Researcher: The target is YdaS, the antitoxin of the YdaST toxin-antitoxin system from Pseudomonas, possibly just one domain of it. Target sequence: MTFDEALKHFGSGKAIGDALGVSTSRVSQCRSSGGFSYPMQCVLEKESGGRLVASRQDVPSAESVKGAVG
The binder is a nanobody. Starting binder sequence: QVQLQESGGGLVQAGGSLRLSCAASGRTSGTAAVGWFRQAPGKEREFVAAVRWDSGRTYNADSVKGRFTISRDNAKNTVSLQMNSLKPEDTAVYYCAALEGDYSDDDDYDYWGQGTQVTVSS

A model of the two together, with the target as the first chain:
């Protein structure tokens, strides 16, 4: 799932944080990084009753962010 | 500060069982989850299972669902991974990791153990 899909399903950053067991600051960092890690997506899939689907394609790529610097 | 020490790794025959333990000393109310990851030679590290410390709710990767069971013991500050129906593809270094709720690190878990080797032979 993407960050926006999780936000639509759970309704707020706080609700996402409650599902993951993390602070809203940590949820905001996930948004800034381009989404959730695969472990976090597995948690959100279970907590959404399967309505959100964990996908490795939606995991932020460090190469797309850091590869240009070196 | 949380410190993680894995134990219980070893050599086991395919179809066998093994139980890993992780001692999570120094854990605080800020620790959201403790989990297991694994890395096979030449492969990327992958998620195996996690347990939320407060609720005891568990989560598993599809590759181990129905075969591996994660559990916690709050009195001992330990997390265990019961691995049943082991396959050669489960051969990897298994890492215990902790996720802190207020920590501002990357997408990964915040603290990591040194790892324990699990080898499954046919």
């Amino acid at each position: 799932m993407t960050f926006d899909e999780a936000l639509k399903h759970f309704g707020s950053g706080k609700a996402i944080g409650d599902a993951l067991g993390v602070s809203t600051s940590r949820v905001s960092q996930c948004r800034s990084s381009g989404g959730f890690s695969y472990p976090m997506q597995c948690v959100l899939e279970k907590e959404s009753g399967g309505r959100l689907v964990a996908s490795r394609q939606d995991v932020p790529s460090a190469e797309s962010v850091k590869g240009a610097v070196g | 500060q949380v410190q993680l020490q894995e134990s219980g790794g070893g050599l086991v025959q395919a179809g066998g069982s093994l139980r890993l333990s992780c001692a999570a000393s120094g854990r605080t109310s800020g620790t959201a989850a403790v989990g297991w990851f694994r890395q096979a030679p030449g492969k990327e590290r992958e998620f195996v299972a996690a347990v939320r410390w407060d609720s005891g709710r568990t989560y598993n990767a599809d590759s181990v669902k129905g075969r591996f069971t994660i559990s916690r013991d709050n009195a001992k500050n330990t997390v265990s991974l019961q691995m049943n129906s082991l396959k050669p593809e489960d051969t990897a270094v298994y890492y215990c990791a902790a996720l802190e709720g207020d920590y501002s690190d990357d997408d990964d878990y915040d603290y990591w153990g040194q790892g324990t080797q699990v080898t499954v032979s046919s």
Where on the target is the binder meant to sit, and how should I read the residue numbers?

Modeller: Numbers run sequentially along each chain, so they won't match standard antibody numbering. The site is mostly helical. It has a greasy patch (L20, Y38, P39, M40, C42, V43), charged residues around it (D18, R26, K46, E47, R56), and polar ones such as S23, Q29, S33 and S37. The loops add G21, V22, G35, F36, P60 and K66. Every structure and every binding outcome we discuss is computed; none has been measured. For the starting pair, the predictions don't settle on one way of docking, so its contacts can't be read.

Researcher: Then I'll begin with CDR2 of the binder. I'm thinking about R52S, which swaps a long, positively charged side chain for a short polar one. We can't say what R52 touches yet. Worth it?

Modeller: Probably not; binding is predicted to fall, so the parent stays as it is. The variant has no reliable docking either, so no contact explains the drop. Losing the positive charge and the reach of arginine is one possible reason.

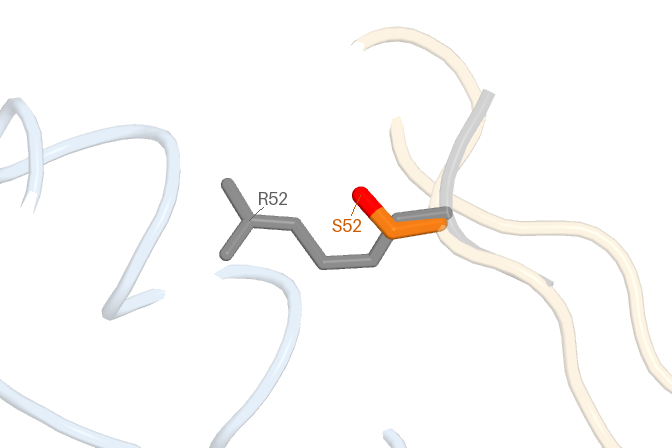
Close-up of R52S, with the old side chain in gray, the new one in orange and target residues in blue; the old binder is laid onto the new pose, and no target residue is close enough to be drawn. Only one of the repeated predictions is pictured each time, with dashes for its possible hydrogen bonds; the description keeps to bonds found in a majority of the models.

Researcher: Next is CDR3. Y103F removes only a hydroxyl from the binder's ring, and again the parent offers no dependable contacts for Y103. True or false: Y103F makes the binder a weaker binder of the target.

Modeller: False; predicted binding barely shifts, and the parent is kept. F103 has no trustworthy contacts to report. The two side chains are close in size and both aromatic, which may be why so little changes.

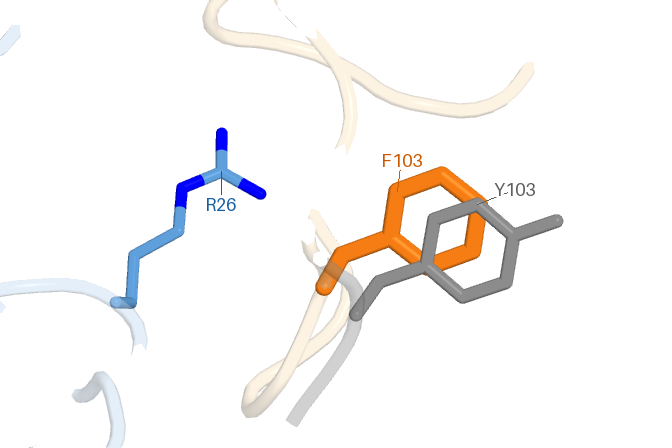
Close-up of Y103F, with the target's R26 drawn.

Researcher: Now a double: Y59K in CDR2 with D110Q in CDR3. One edit trades an aromatic ring for a positive charge, the other removes a negative charge. Neither old residue has a contact we can trust. If we make both, do we lose affinity?

Modeller: Yes, affinity is predicted to fall, and the parent stays. The docking remains unsettled, and because the edits come together, neither can be blamed on its own.

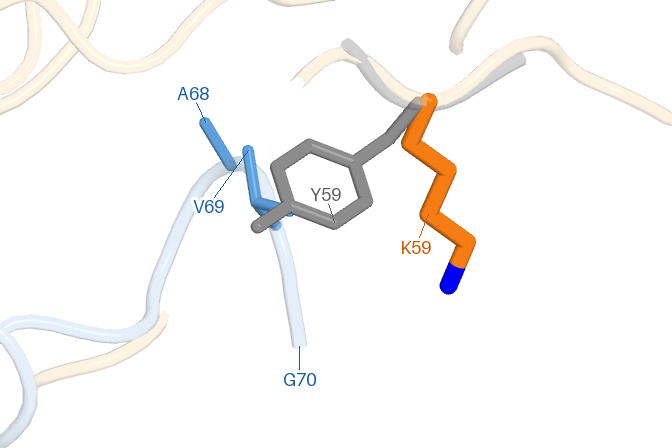
Close-up of Y59K, with the old binder laid onto the new pose and the target's A68, V69 and G70 drawn.

Researcher: What is the expected affinity change for the G101R variant? It puts a long, charged side chain in CDR3 where there was none, and G101 has no readable contacts.

Modeller: An increase is predicted, so G101R is carried forward into the parent. The docking now becomes readable. R101 hydrogen-bonds to the target's S23, but through its backbone, not its new side chain. Glycine is unusually flexible, so the gain may come from a steadier loop rather than from the charge.

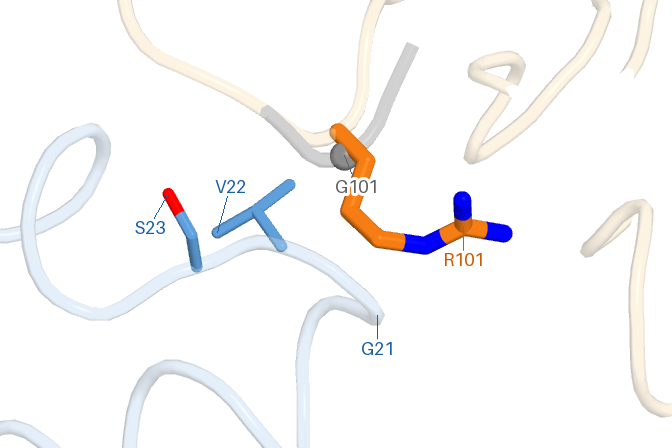
Close-up of G101R, with the target's G21, V22 and S23 drawn.

Researcher: Its neighbour D102 hydrogen-bonds to the same S23 in the new parent. Does D102Y, a large aromatic in place of a small acid, strengthen how the binder holds onto the target?

Modeller: No, binding is predicted to stay roughly where it was, and the parent is unchanged. The hydrogen bond disappears, and Y102 only grazes the target's S23 and R26. That bond seems to carry little weight in the prediction.

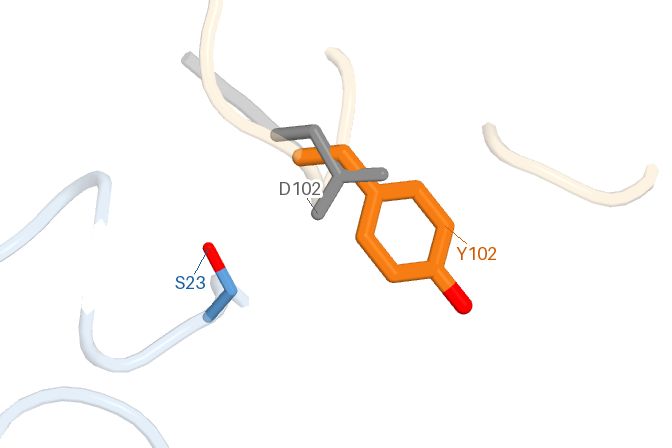
Close-up of D102Y, with the target's S23 drawn.

Researcher: Back to position 52, now that we can see it. The side chain of R52 hydrogen-bonds to the backbone of the target's D18 and A19 and lies against L20 and G21. I'm thinking about R52K for the binder, which keeps the positive charge. Worth it?

Modeller: Not for binding; no change is predicted, and R52 stays in the parent. K52 still reaches the backbone of A19 and rests on L20, and it forms a salt bridge with the target's E47. Keeping a long, positive side chain probably preserves what matters here.

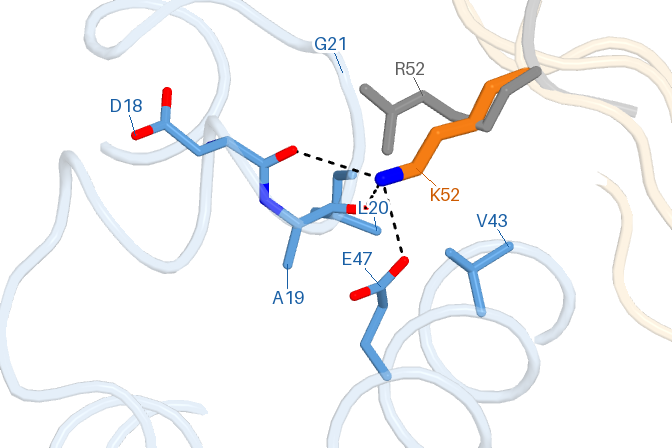
Close-up of R52K, with the target's D18, A19, L20, G21, V43 and E47 drawn.

Researcher: Y59 in CDR2 packs against the target's V43 and K46 and hydrogen-bonds to E47. True or false: Y59N makes the binder a weaker binder of the target.

Modeller: True, it is predicted to become weaker, so the parent keeps Y59. With N59 the docking is no longer dependable. Asparagine is smaller and more polar, so it probably can't replace the ring's packing against V43.

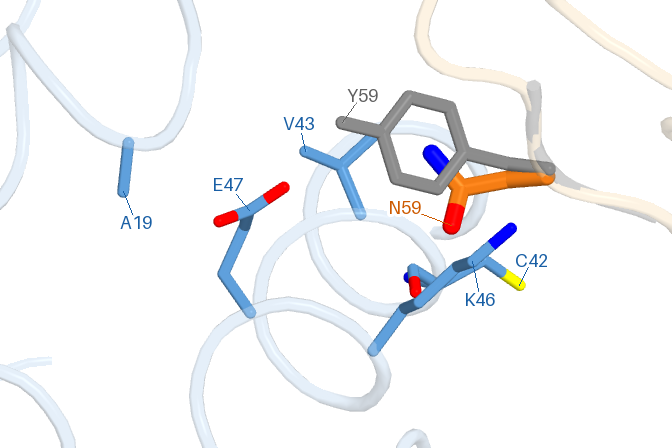
Close-up of Y59N, with the variant laid onto the earlier design's pose and the target's A19, C42, V43, K46 and E47 drawn.

Researcher: Let me pair V34M in CDR1 with Y103F in CDR3. V34 makes no lasting contact with the target, while Y103 now packs on the target's S25 and Q29. If we make both edits, do we lose affinity?

Modeller: No, affinity is predicted to be kept, with no gain to justify changing the parent. M34 stays clear of the target, F103 keeps Q29 but not S25, and the binder settles into a shifted pose. The result belongs to the pair, so it doesn't say what either edit does alone.

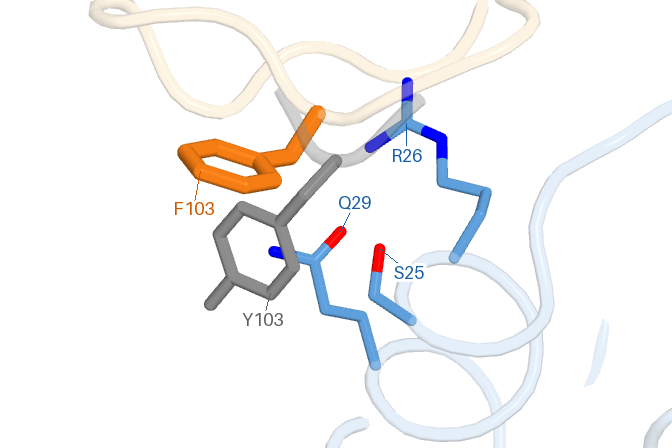
Close-up of Y103F from the paired variant, with the target's S25, R26 and Q29 drawn.

Researcher: R101 holds S23 through its backbone. What is the expected affinity change for the R101Q variant, which drops the charge but keeps a fairly long side chain?

Modeller: None to speak of is predicted, and R101 stays in the parent. Q101 keeps a backbone-to-backbone hydrogen bond with the target's S23, though one other backbone bond to S23 is lost. This suggests that the charge at 101 isn't essential, which fits the idea that replacing glycine is what helped.

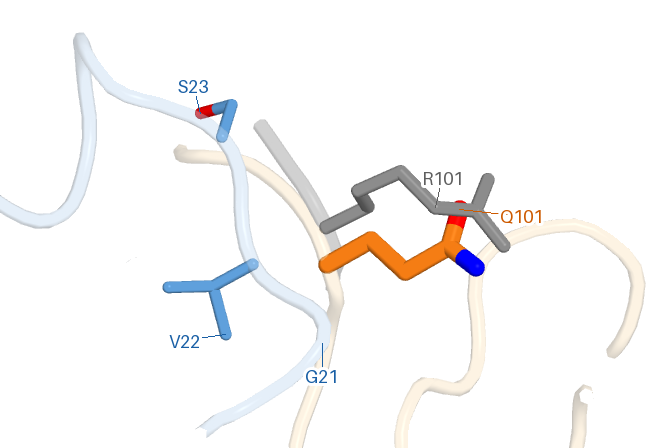
Close-up of R101Q, with the target's G21, V22 and S23 drawn.

Researcher: Does R52W strengthen how the binder holds onto the target? It gives up the hydrogen bonds to the backbone of D18 and A19 for a big aromatic that might cover L20 and G21.

Modeller: No, binding is predicted to get weaker, and the parent keeps R52. No dependable docking comes out for W52. Tryptophan has the bulk but not the positive charge, and that is the likeliest problem.

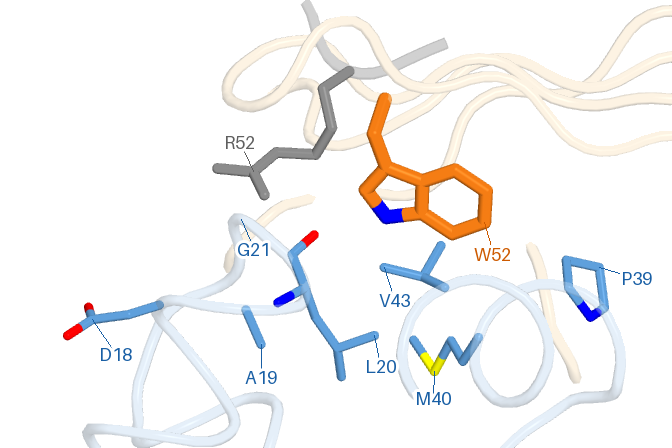
Close-up of R52W, with the target's D18, A19, L20, G21, P39, M40 and V43 drawn.

Researcher: I'm thinking about Y59L together with D106W for the binder. Y59 packs on the target's V43 and K46 and hydrogen-bonds to E47; D106, in CDR3, just brushes Q29. Worth it?

Modeller: Probably not; binding is predicted to fall, and the parent stands. Neither new side chain has a contact that can be trusted. From this variant alone, the loss can't be assigned to one edit.

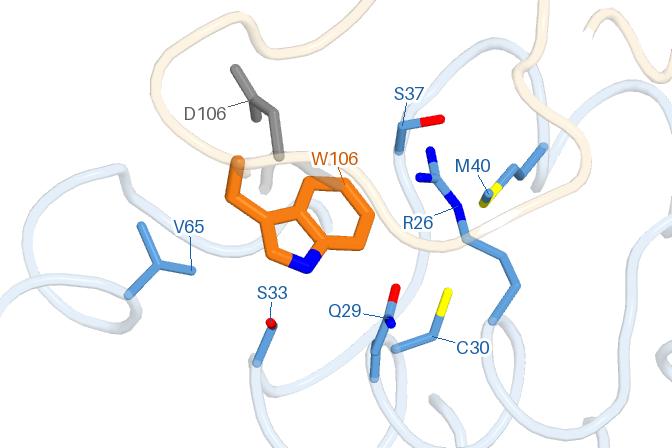
Close-up of D106W, with the target's R26, Q29, C30, S33, S37, M40 and V65 drawn.

Researcher: Then take Y59L by itself, with the same old contacts to V43, K46 and E47. True or false: it makes the binder a weaker binder of the target.

Modeller: False; its predicted binding barely shifts, so Y59 stays in the parent. L59 still packs on V43, K46 and E47, probably because leucine is also bulky and greasy. The pose does move: binder residues Y109 and D110 pick up S37, while D108 and D110 let go of R26. Set beside the previous pair, this points to D106W as the harmful part.

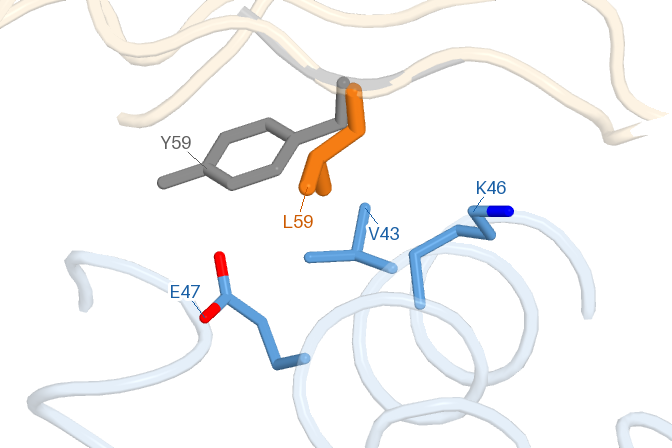
Close-up of Y59L, with the old binder laid onto the new pose and the target's V43, K46 and E47 drawn.

Researcher: Position 52 once more, with a smaller aromatic. R52 still bonds to the backbone of D18 and A19 and covers L20 and G21. If we make R52F, do we lose affinity?

Modeller: Yes, affinity is predicted to fall, and R52 remains in the parent. As with W52, the docking becomes unreliable. Phenylalanine is also uncharged, so the same explanation is likely.

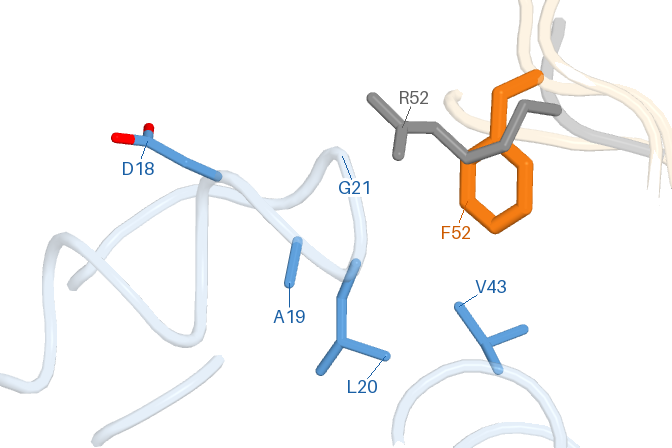
Close-up of R52F, with the target's D18, A19, L20, G21 and V43 drawn.

Researcher: What is the expected affinity change for the variant with D106E and D110Y, both in CDR3? D106 touches Q29 only lightly, and D110 forms a salt bridge with the target's R26.

Modeller: A decrease is predicted, so the parent is unchanged. The contacts of E106 and Y110 can't be read. D110Y removes a negative charge that faced R26, which may contribute, but the two edits aren't separated.

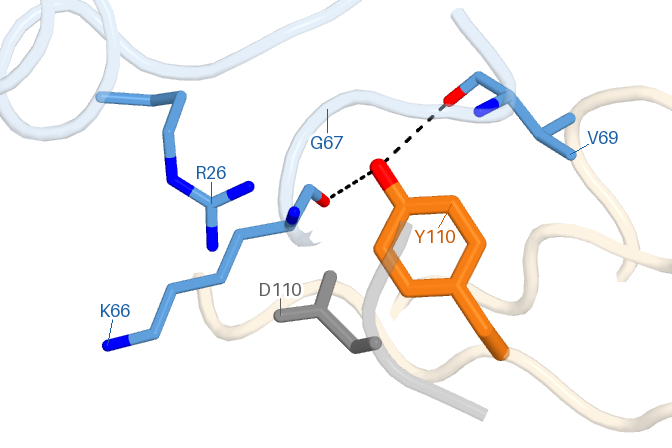
Close-up of D110Y, with the target's R26, K66, G67 and V69 drawn.

Researcher: In CDR1, A32 has only a light touch on the target's G21 and V22. Does A32Y strengthen how the binder holds onto the target?

Modeller: No, binding is predicted to get weaker, and A32 stays. The variant gives no docking to rely on. A tyrosine is far larger than an alanine, so there may be no room for it so close to the target.

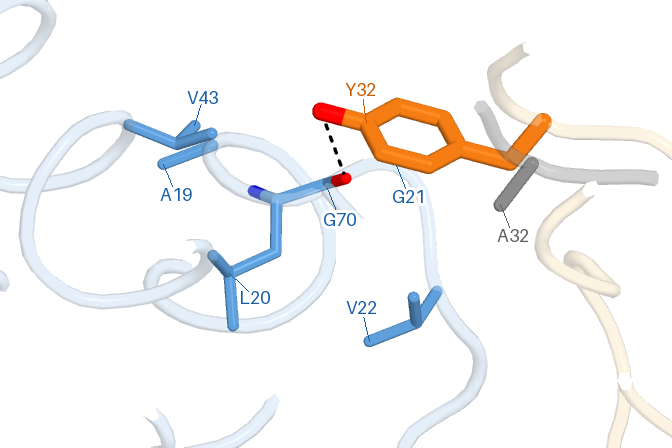
Close-up of A32Y, with the target's A19, L20, G21, V22, V43 and G70 drawn.

Researcher: I'm thinking about V34M for the binder, this time without Y103F. V34 has no steady contact with the target. Worth it?

Modeller: Probably, yes. A gain in binding is predicted, and V34M joins G101R in the parent. M34 doesn't hold the target either, so any help must be indirect. Elsewhere, the binder's F37 now packs on Y38 and C42, and R52 gains a salt bridge with E47, while D110 loses its salt bridge with R26. The contacts don't show how M34 would cause this.

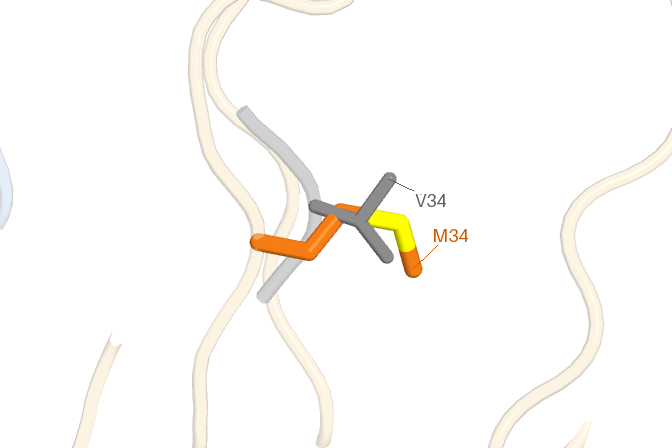
Close-up of V34M, with no target residue close enough to be drawn.

Researcher: Y109 in CDR3 looks busy. It packs on the target's R26, Q29 and S33, hydrogen-bonds to S33, and bonds to R26 through its backbone. True or false: Y109G makes the binder a weaker binder of the target.

Modeller: False, it is predicted to become a stronger binder, and Y109G enters the parent. G109 keeps only the backbone bond to R26, while the binder's Y103 now packs on R26. Losing so much contact would normally suggest a weaker binder, so the contacts don't explain this gain.

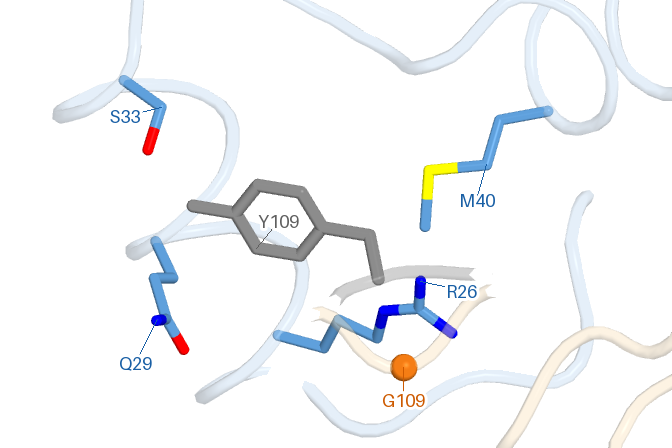
Close-up of Y109G, with the target's R26, Q29, S33 and M40 drawn.

Researcher: Another CDR3 pair: L99F with G109Y, which restores the tyrosine. L99 packs on the target's M40, and G109 has just its backbone bond to R26. If we make both, do we lose affinity?

Modeller: No, we are predicted to gain it, and both edits are carried forward. F99 spreads over L20, V22, P39, M40 and V43. Y109 lands in a different spot from before, against C30, S33, G35, F36, S37, P60 and V65, and it also bonds to the backbone of G35. The binder's R52 packs on L20 again. With Y109 restored, this sequence differs from the V34M parent only by L99F, and it is predicted to bind better than that parent did. That makes L99F a likely contributor, perhaps because a larger aromatic covers more of the greasy patch.

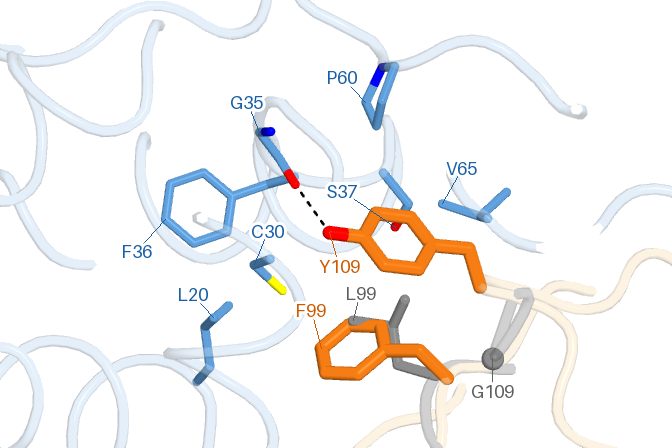
Close-up of L99F and G109Y, with the old binder laid onto the new pose and the target's L20, C30, G35, F36, S37, P60 and V65 drawn.

Researcher: So which design is the overall best, and how does it compare with the start?

Modeller: It is this last one, which carries V34M, L99F and G101R relative to the start. Its predicted binding is far better than the starting design's, and its docking is now predicted with confidence. Best binder sequence: QVQLQESGGGLVQAGGSLRLSCAASGRTSGTAAMGWFRQAPGKEREFVAAVRWDSGRTYNADSVKGRFTISRDNAKNTVSLQMNSLKPEDTAVYYCAAFERDYSDDDDYDYWGQGTQVTVSS

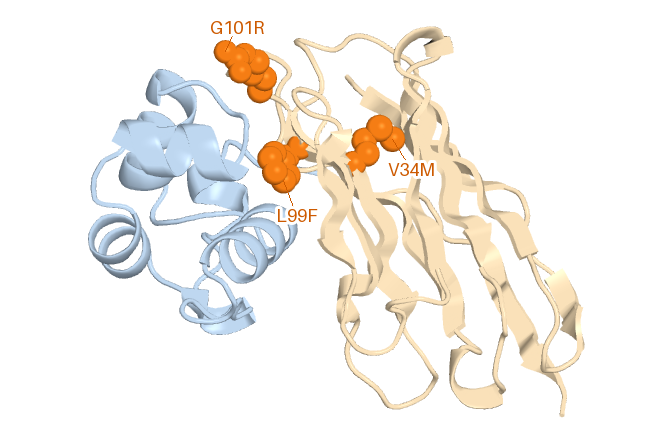
The whole complex, with the target in pale blue, the binder in pale orange, and the side chains that differ from the start shown as orange spheres.

Researcher: What does this target want from a binder?

Modeller: The predictions favor greasy, mostly aromatic side chains over the helical patch. F99 covers L20, V22, P39, M40 and V43, Y59 sits on V43, K46 and E47, and framework residues F37, F47 and W112 add to the cover around Y38, P39, C42 and K46. At 59, leucine holds up about as well as tyrosine, while asparagine does not.

Position 52 wants a long, positive side chain that can reach the backbone near D18 and A19 and pair with E47. Arginine and lysine are predicted to do about equally well; serine, phenylalanine and tryptophan all do worse. Charges are matched elsewhere too: the binder's R57 pairs with E47, D62 with K46, E44 with R56, and D107 with R26.

At 101, arginine is favored over glycine, and glutamine does about as well as arginine, so the contact with S23 seems to need a well-placed backbone more than a charge. At 34, methionine helps without touching the target, though not when paired with Y103F.

Position 109 calls for caution. Glycine is predicted to help in one parent, yet tyrosine returns alongside F99 in the best design, so its value seems to depend on its surroundings.

As for what to avoid, the predictions speak against a bulky tyrosine at 32 and, by comparison of two variants, tryptophan at 106. Y59K with D110Q, and D106E with D110Y, also do worse, but only as pairs, so the blame within each stays open.